# Reading a Nanobody Interface on a Toxin-Binding Domain

The site studied here poses a mixed chemical problem. Greasy side chains, several of them aromatic, line two neighboring helices of the target, while acidic and basic groups sit close by. A binder has to cover the nonpolar surface without burying charge at a loss, and it has to decide which of the nearby charges are worth answering.

The target is an antitoxin Xre/MbcA/ParS-like toxin-binding domain-containing protein from the unclassified Parcubacteria group. The sequence may be one domain of it: MCEIEGGPPRSPEQVEFLTRITNCLSGTYNSKGILEWFFRAREELKGKSPADILFANSDWKPENPEPQLILQLAQSLCGPGDST

The binder is a nanobody, a single antibody domain that makes contact mainly through three loops, CDR1, CDR2 and CDR3. Its starting sequence, numbered straight along the chain, is: QVQLVESGGGVVQPGRSLRLSCAASGSDFEIFEMGWYRQAPGKQRELVASIRSLRGRTNYADSVKGRFTISRDNSKNTMYLQMNSLKPEDTAVYYCYALVLPSEAISPGKVEQYWGQGTQVTVSS

This is the structural model for those sequences.
């Protein structure tokens, strides 16, 4: 059972996941471009944007299929692997 | 970094209105979303209303829909909550929330979420 600290809407795991995505985008986009990237509709997401999935509610998990697809889209821009 | 400052709370009679404000300030940052949450004594913090930074989409809890309106003034990085037809069950501490990406001169910061310190709204006769 996930513990929600600091209150909704985002868990620490969700914030870390979002940061992984933004880190991958930062090699190509400035912060404003990163923001706009999240709001673009994607064919891979059946016409939804990353924002539609990640900002629509707070009950998604990083390991869910759609969040993973979003990460994969971002990873095409950051080169080899995660920056862990 | 980013600070959120709420204002506009107070004590009002049922049926009256209040307008809450939340100003976001700090170094360069981009806001993904902002919102208002509230917490009554003994209850969990709950979403009241939220607004996305692009395309202006708003979201409201069913209990406030039609009575509350969220809006943003992008020129001031300020969010507002117009609360009409207030009821005793609206009594709570209201918190401003923002999900942001702080910008640095060399690289973007981490995605971070910020809360204000809260402003009390009390609706009682």
């Amino acid at each position: 059972m996930c513990e929600i600290e600091g209150g909704p809407p985002r868990s620490p795991e969700q914030v870390e996941f979002l940061t992984r995505i933004t880190n991958c985008l930062s090699g190509t986009y400035n912060s404003k471009g990163i923001l706009e990237w999240f709001f673009r509709a994607r064919e891979e997401l059946k016409g939804k944007s990353p924002a539609d999935i990640l900002f629509a509610n707070s009950d998604w998990k990083p390991e869910n299929p759609e969040p993973q697809l979003i990460l994969q889209l971002a990873q095409s821009l950051c080169g080899p692997g995660d920056s862990t | 970094q980013v600070q959120l400052v709420e204002s506009g709370g107070g004590v009002v009679q049922p049926g009256r209105s209040l307008r809450l404000s939340c100003a976001a300030s700090g170094s360069d940052f981009e806001i993904f979303e902002m919102g208002w949450y509230r917490q009554a004594p003994g209850k969990q913090r709950e979403l009241v209303a939220s607004i996305r930074s692009l395309r202006g989409r708003t979201n409201y809890a069913d209990s406030v829909k039609g009575r509350f309106t969220i809006s943003r003034d992008n020129s001031k990085n300020t969010m507002y909550l117009q609360m009409n037809s207030l009821k005793p069950e609206d009594t709570a501490v209201y918190y401003c929330y923002a999900l942001v990406l702080p910008s640095e001169a060399i690289s973007p910061g981490k995605v971070e979420q910020y809360w204000g310190q809260g402003t009390q709204v009390t609706v009682s006769s």

Structures and outcomes alike are computed, not measured: the effect of each replacement is inferred from how a structure prediction model scores the interface.

In the starting model, CDR1 and CDR2 of the binder face target residues L35, F38, F39 and F55, with target D52 beside them. CDR3 runs along target T19, T22 and S31, and the binder's Q113 and W115 reach the target loop P8–R10. Each variant below changes the reference, meaning the best design so far.

## CDR2 beside the acidic D52

The first variant is R57K, in CDR2 of the binder. As a result of R57K, predicted affinity holds, and the reference stays as it is. R57 forms a salt bridge with the target's D52; K57 keeps the positive charge but makes only slight contact with that residue. The weaker contact may be tolerated because the binder's R52 also pairs with D52 in this reference.

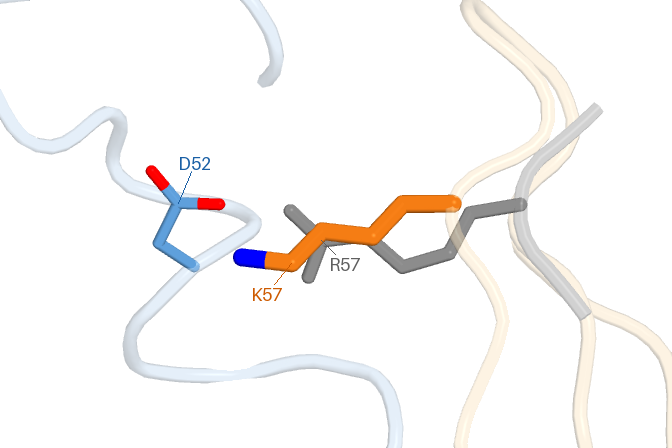
Close-up of R57K, with the old side chain gray, the new one orange and the target's D52 blue. These views use one predicted model apiece and draw its polar contacts as dashes; the text follows the consensus of the predictions, so the two can differ.

The next variant is R52L, also in CDR2. For the R52L variant, binding to the target probably improves, and L52 enters the reference. R52 lies against target F39 and forms a salt bridge with D52. L52 gives up that salt bridge, keeps F39 and adds target F55. Elsewhere, the binder's Q44 comes to rest on target E5. A likely reason is that an uncharged, nonpolar side chain suits the two phenylalanines better than arginine does, while R57 remains to answer D52.

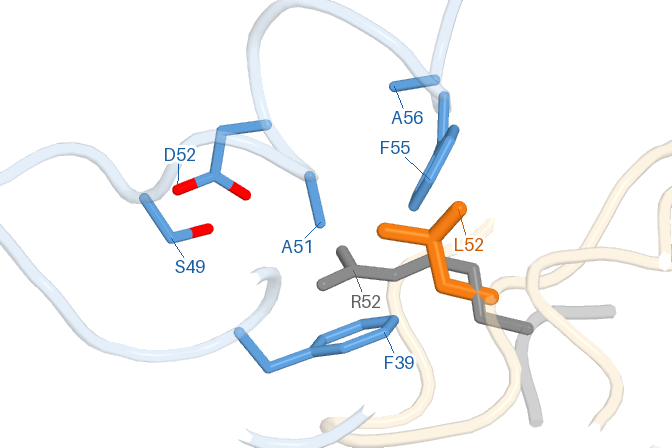
Close-up of R52L, with the target's F39, S49, A51, D52, F55 and A56 drawn.

## CDR3 along the first contact helix

E112A removes an acidic side chain from CDR3. The replacement is predicted to have a neutral influence on binding to the target, so E112 stays. Neither E112 nor A112 makes a steady contact with the target, which fits the flat result. The model does lose the contact between the binder's E30 and target L35, apparently at no net cost.

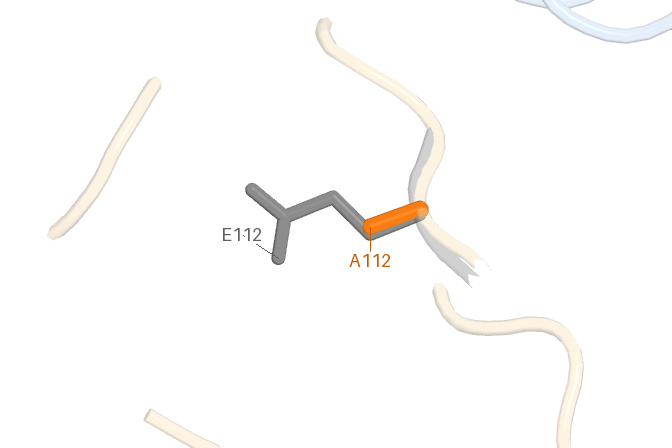
Close-up of E112A, where no target residue is close enough to be drawn.

P108G, nearby in CDR3, exchanges a rigid residue for a flexible one. Swap in P108G and the binder is predicted to end up binding just like the reference, which keeps P108. The proline only grazes target N23; the glycine grazes N23 and S26. With so little contact on either side of the exchange, there is little for the replacement to disturb.

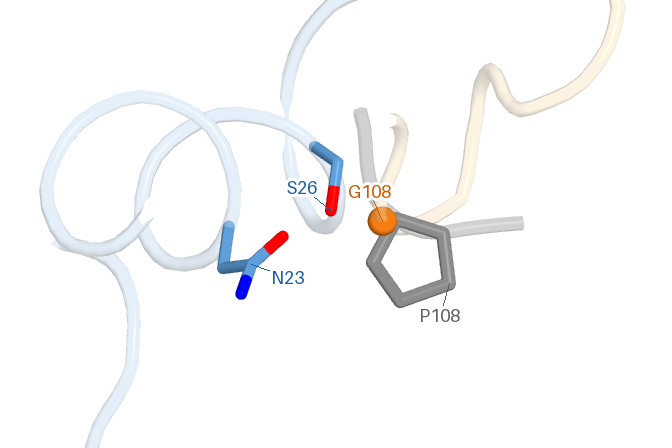
Close-up of P108G, with the target's N23 and S26 drawn.

## CDR1 over the aromatic patch

F32L trades an aromatic side chain in CDR1 for a smaller aliphatic one. As a result of F32L, predicted affinity decreases, and F32 is retained. F32 touches target L35, F38 and F55 together, whereas L32 keeps only F55. The smaller side chain probably covers too little of this nonpolar surface.

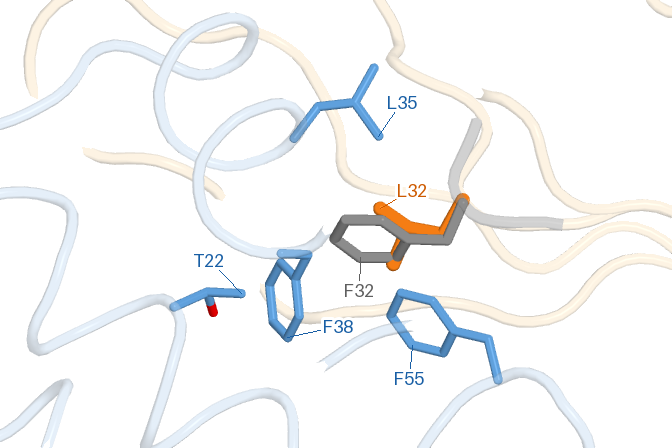
Close-up of F32L, with the target's T22, L35, F38 and F55 drawn.

N59Q lengthens a polar side chain at the edge of CDR2. For the N59Q variant, binding to the target probably persists unchanged, and the reference keeps N59. N59 has a marginal contact with target A56; Q59 has equally marginal ones with A56 and N57. Two contacts disappear elsewhere, binder E30 with target L35 and binder Q44 with target E5, yet the prediction does not move. The replacement keeps the same amide chemistry at a position that contributes little.

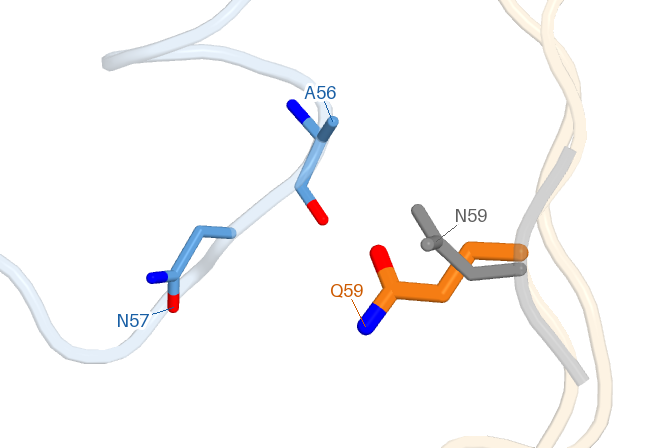
Close-up of N59Q, with the target's A56 and N57 drawn.

I31F puts an aromatic ring next door to F32 in CDR1. The replacement is predicted to disfavor binding to the target, so I31 stays. Both I31 and F31 make only a glancing contact with target L35, and no other contact is seen to change. The contacts therefore do not explain the loss. The lesson is a modest one: adding nonpolar bulk near a greasy patch is not automatically useful.

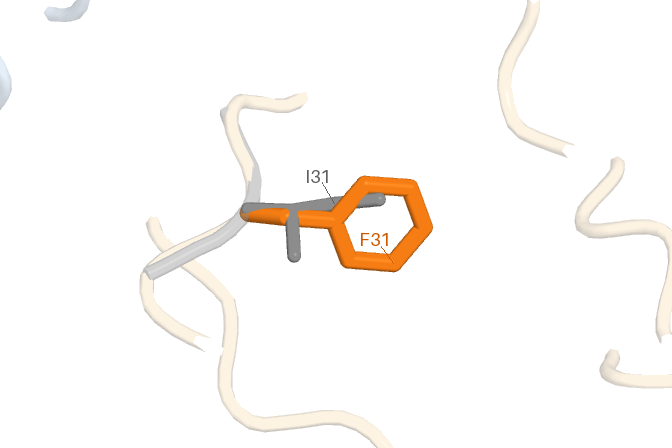
Close-up of I31F, where no target residue is close enough to be drawn.

E33L replaces an acidic CDR1 residue with a nonpolar one. Swap in E33L and the binder is predicted to end up a stronger binder; L33 joins L52 in the reference. E33 forms a salt bridge with target R10 and also lies against F55. L33 drops the salt bridge and keeps F55, while the binder's L52 gains target A56 and Q44 loses E5. Beside an aromatic residue, a nonpolar side chain plausibly repays the lost charge pair.

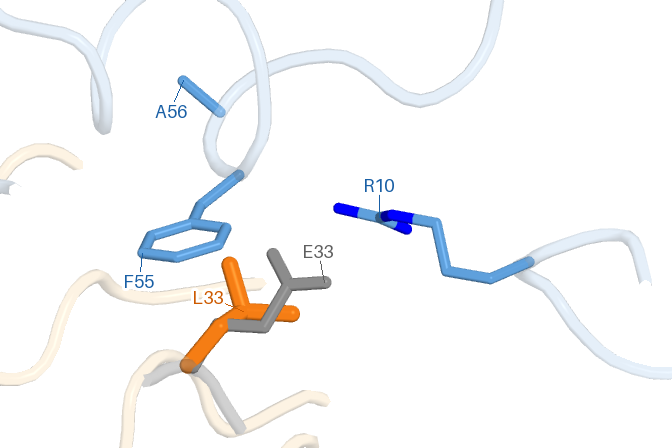
Close-up of E33L, with the target's R10, F55 and A56 drawn.

F32D places a short, negatively charged side chain at the center of the CDR1 contact. As a result of F32D, predicted affinity decreases by a large margin, and F32 remains. F32 sits against target L35, F38 and F55; with D32, the model no longer settles on a trustworthy arrangement of the two proteins, so no contacts can be read from it. Charge and small size both suit this nonpolar surface poorly, which is the probable reason.

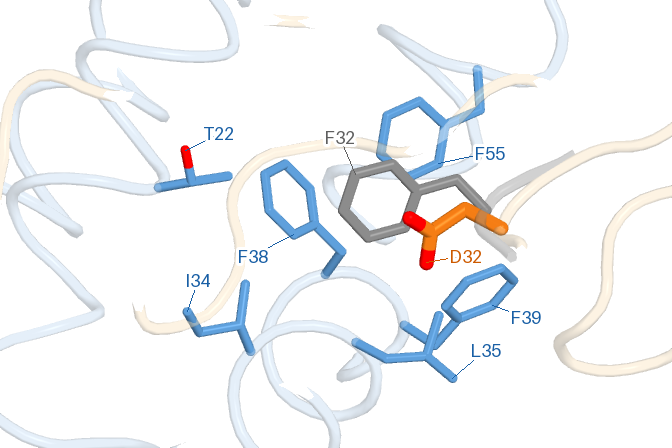
Close-up of F32D, with the variant laid onto the earlier design's pose and the target's T22, I34, L35, F38, F39 and F55 drawn.

## The CDR3 turn, CDR1 and the proline loop

G109L adds a side chain where CDR3 has none. For the G109L variant, binding to the target probably persists unchanged, and G109 is kept. The glycine has only light contact with target T19, T22 and N23. L109 gains hydrogen bonds from its own backbone to T22 and N23, and it rests against S26. These contacts would suggest a gain that the prediction does not show, and nothing in them explains why.

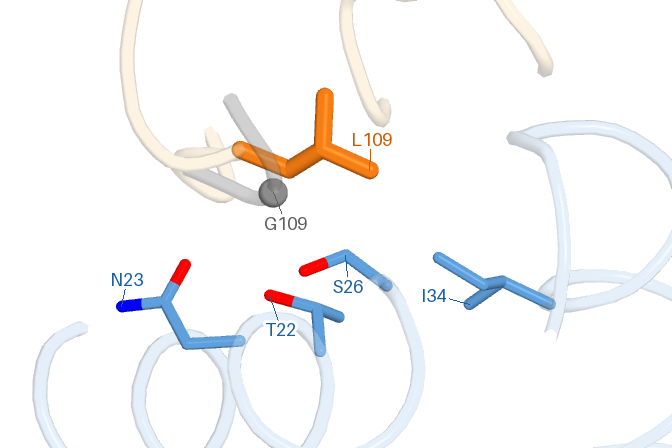
Close-up of G109L, with the target's T22, N23, S26 and I34 drawn.

F32Y keeps the ring in CDR1 and adds a hydroxyl group. The replacement is predicted to disfavor binding to the target, and F32 stays in the reference. Y32 still reaches target L35, F38 and F55, so the ring's own contacts survive. What disappears is the contact between the binder's L33 and target F55. The added polar group is probably unwelcome among nonpolar side chains.

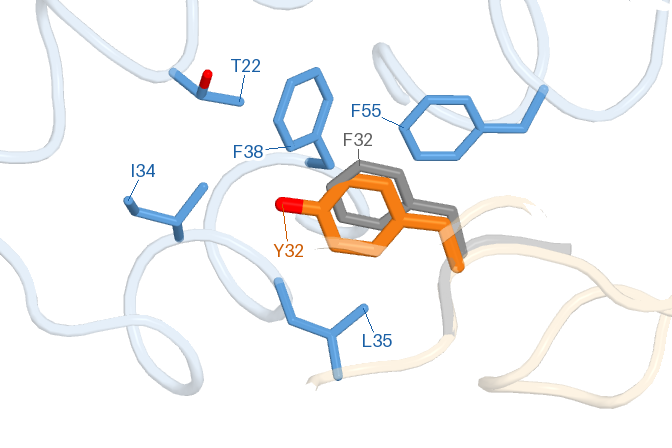
Close-up of F32Y, with the target's T22, I34, L35, F38 and F55 drawn.

Q113D changes a CDR3 residue that faces the target's proline-rich loop. Swap in Q113D and the binder is predicted to end up a weaker binder, so Q113 is retained. The side chain of Q113 hydrogen-bonds to the backbone of target R10 and lies against that residue. D113 has only a faint contact with R10, although the binder's R45 gains target I4. Aspartate is shorter than glutamine, which may be why the hydrogen bond is lost; its charge, opposite to that of R10, does not make up for it in the model.

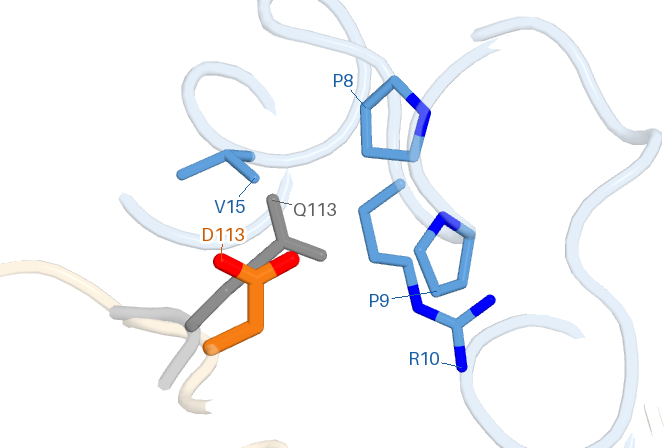
Close-up of Q113D, with the target's P8, P9, R10 and V15 drawn.

L33Y tests an aromatic side chain at a CDR1 position that now holds leucine. As a result of L33Y, predicted affinity holds, and L33 is kept. Both residues lie against target F55, and in the variant the binder's F32 also touches T22. Leucine and tyrosine can each offer nonpolar surface to a phenylalanine, so the even result is reasonable.

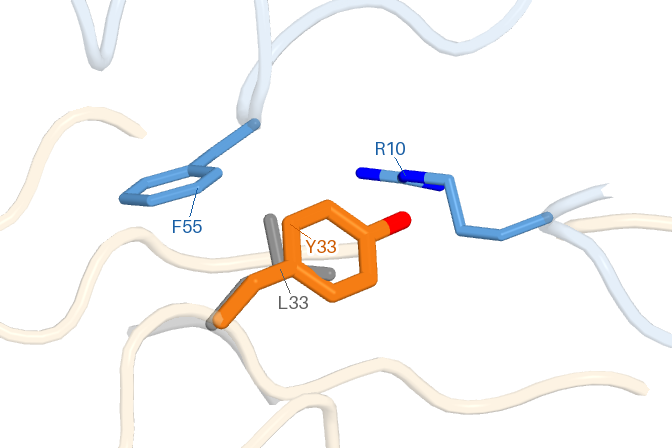
Close-up of L33Y, with the target's R10 and F55 drawn.

## CDR2 against L35 and F39

L54F enlarges a nonpolar CDR2 side chain. For the L54F variant, binding to the target probably deteriorates, and L54 stays. L54 bridges target L35 and F39; F54 holds on to F39 but loses L35. The bulkier ring may simply fit less well between these neighbors.

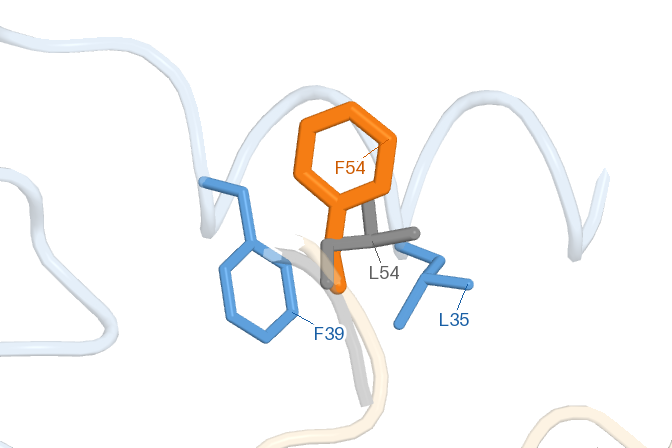
Close-up of L54F, with the target's L35 and F39 drawn.

L54D tests a charged side chain at the same position. The replacement is predicted to disfavor binding to the target, and L54 is again retained. D54 keeps F39 but loses L35. The binder's S53 gains F39, while L52 loses A56. A short, charged side chain is probably a poor substitute for leucine against nonpolar neighbors.

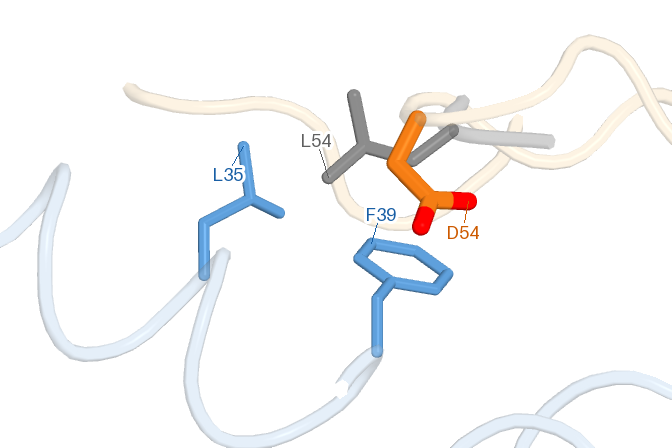
Close-up of L54D, with the target's L35 and F39 drawn.

R55S, one residue along, replaces a long, charged side chain with a small, polar one. Swap in R55S and the binder is predicted to end up a stronger binder, and S55 enters the reference beside L52 and L33. R55 has only a passing contact with target F39, whereas S55 rests firmly against it. The binder's L52 also gains A51. Removing a charge from the side of an aromatic residue is a plausible source of the gain.

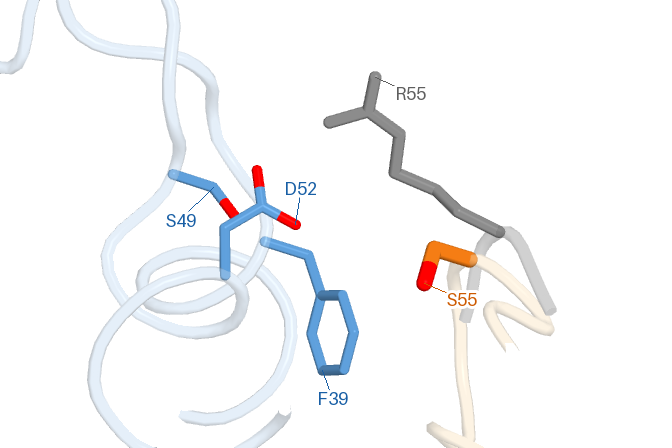
Close-up of R55S, with the target's F39, S49 and D52 drawn.

## Loop positions at the rim

P108R returns to CDR3 with a long, basic side chain. As a result of P108R, predicted affinity holds, and P108 remains. In this reference P108 rests against target S26; R108 gives that up for a slight contact with N23. The position seems to tolerate changes in size and charge because little depends on it.

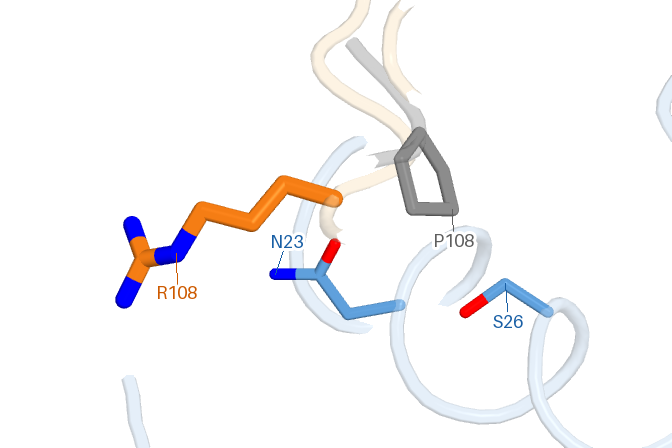
Close-up of P108R, with the target's N23 and S26 drawn.

D28G removes an acidic side chain from the start of CDR1. For the D28G variant, binding to the target probably persists unchanged, and D28 is kept. Neither residue has a steady contact with the target, so a flat result is unsurprising.

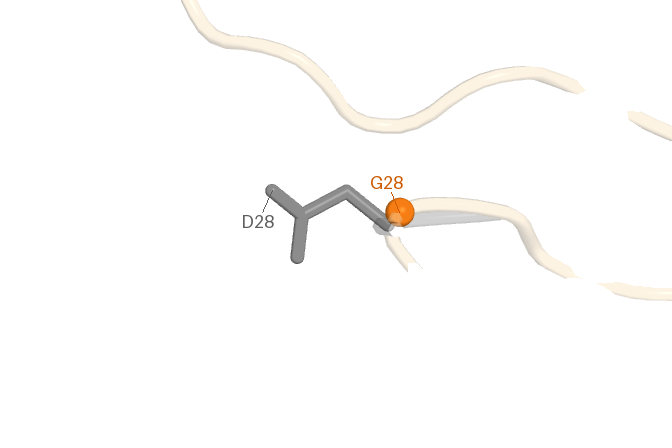
Close-up of D28G, where no target residue is close enough to be drawn.

A105P introduces a rigid residue into CDR3. The replacement is predicted to have a neutral influence on binding to the target, and A105 stays. Here too, neither version makes a steady contact, and any stiffening of the loop leaves no visible mark on the prediction.

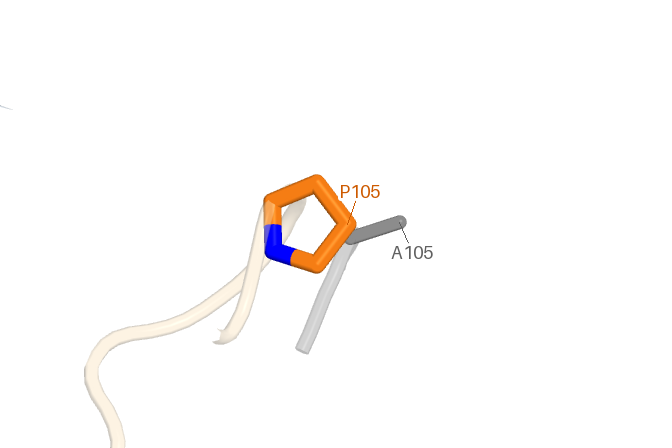
Close-up of A105P, where no target residue is close enough to be drawn.

The best design overall is therefore the reference carrying R52L/E33L/R55S, predicted to bind far better than the starting nanobody: QVQLVESGGGVVQPGRSLRLSCAASGSDFEIFLMGWYRQAPGKQRELVASILSLSGRTNYADSVKGRFTISRDNSKNTMYLQMNSLKPEDTAVYYCYALVLPSEAISPGKVEQYWGQGTQVTVSS

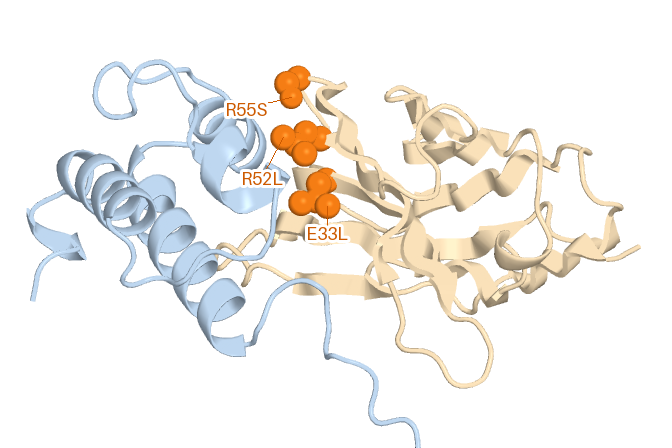
The whole final complex, with the target pale blue, the binder pale orange and the side chains that differ from the start shown as orange spheres.

## What this target wants from a binder

The predictions favor a nonpolar center. Binder position 32 should stay phenylalanine, facing target L35, F38 and F55: leucine, tyrosine and aspartate all lower the prediction, aspartate most of all. Position 54 favors leucine against L35 and F39, since both a larger ring and a short acid do worse. Position 52 favors leucine over arginine, and position 33 accepts leucine or tyrosine next to F55, with leucine favored over glutamate.

Charge needs a reason to be there. Two replacements that give up salt bridges, R52L and E33L, are still predicted to help, and so is taking the arginine away from position 55, where a small serine sits well beside F39. A basic residue at position 57 remains sensible for answering D52. Lysine matches arginine there, but that was tested only while R52 was also present, so arginine is the safer choice in the final design.

At the edge of the site, glutamine at position 113 is favored for its hydrogen bond to the backbone of R10, and aspartate is best avoided. Positions 28, 59, 105, 108, 109 and 112 tolerate the replacements tried, which makes them poor places to look for large gains but possible places to adjust other properties. Position 31 calls for caution: phenylalanine is predicted to hurt there for reasons the contacts do not reveal.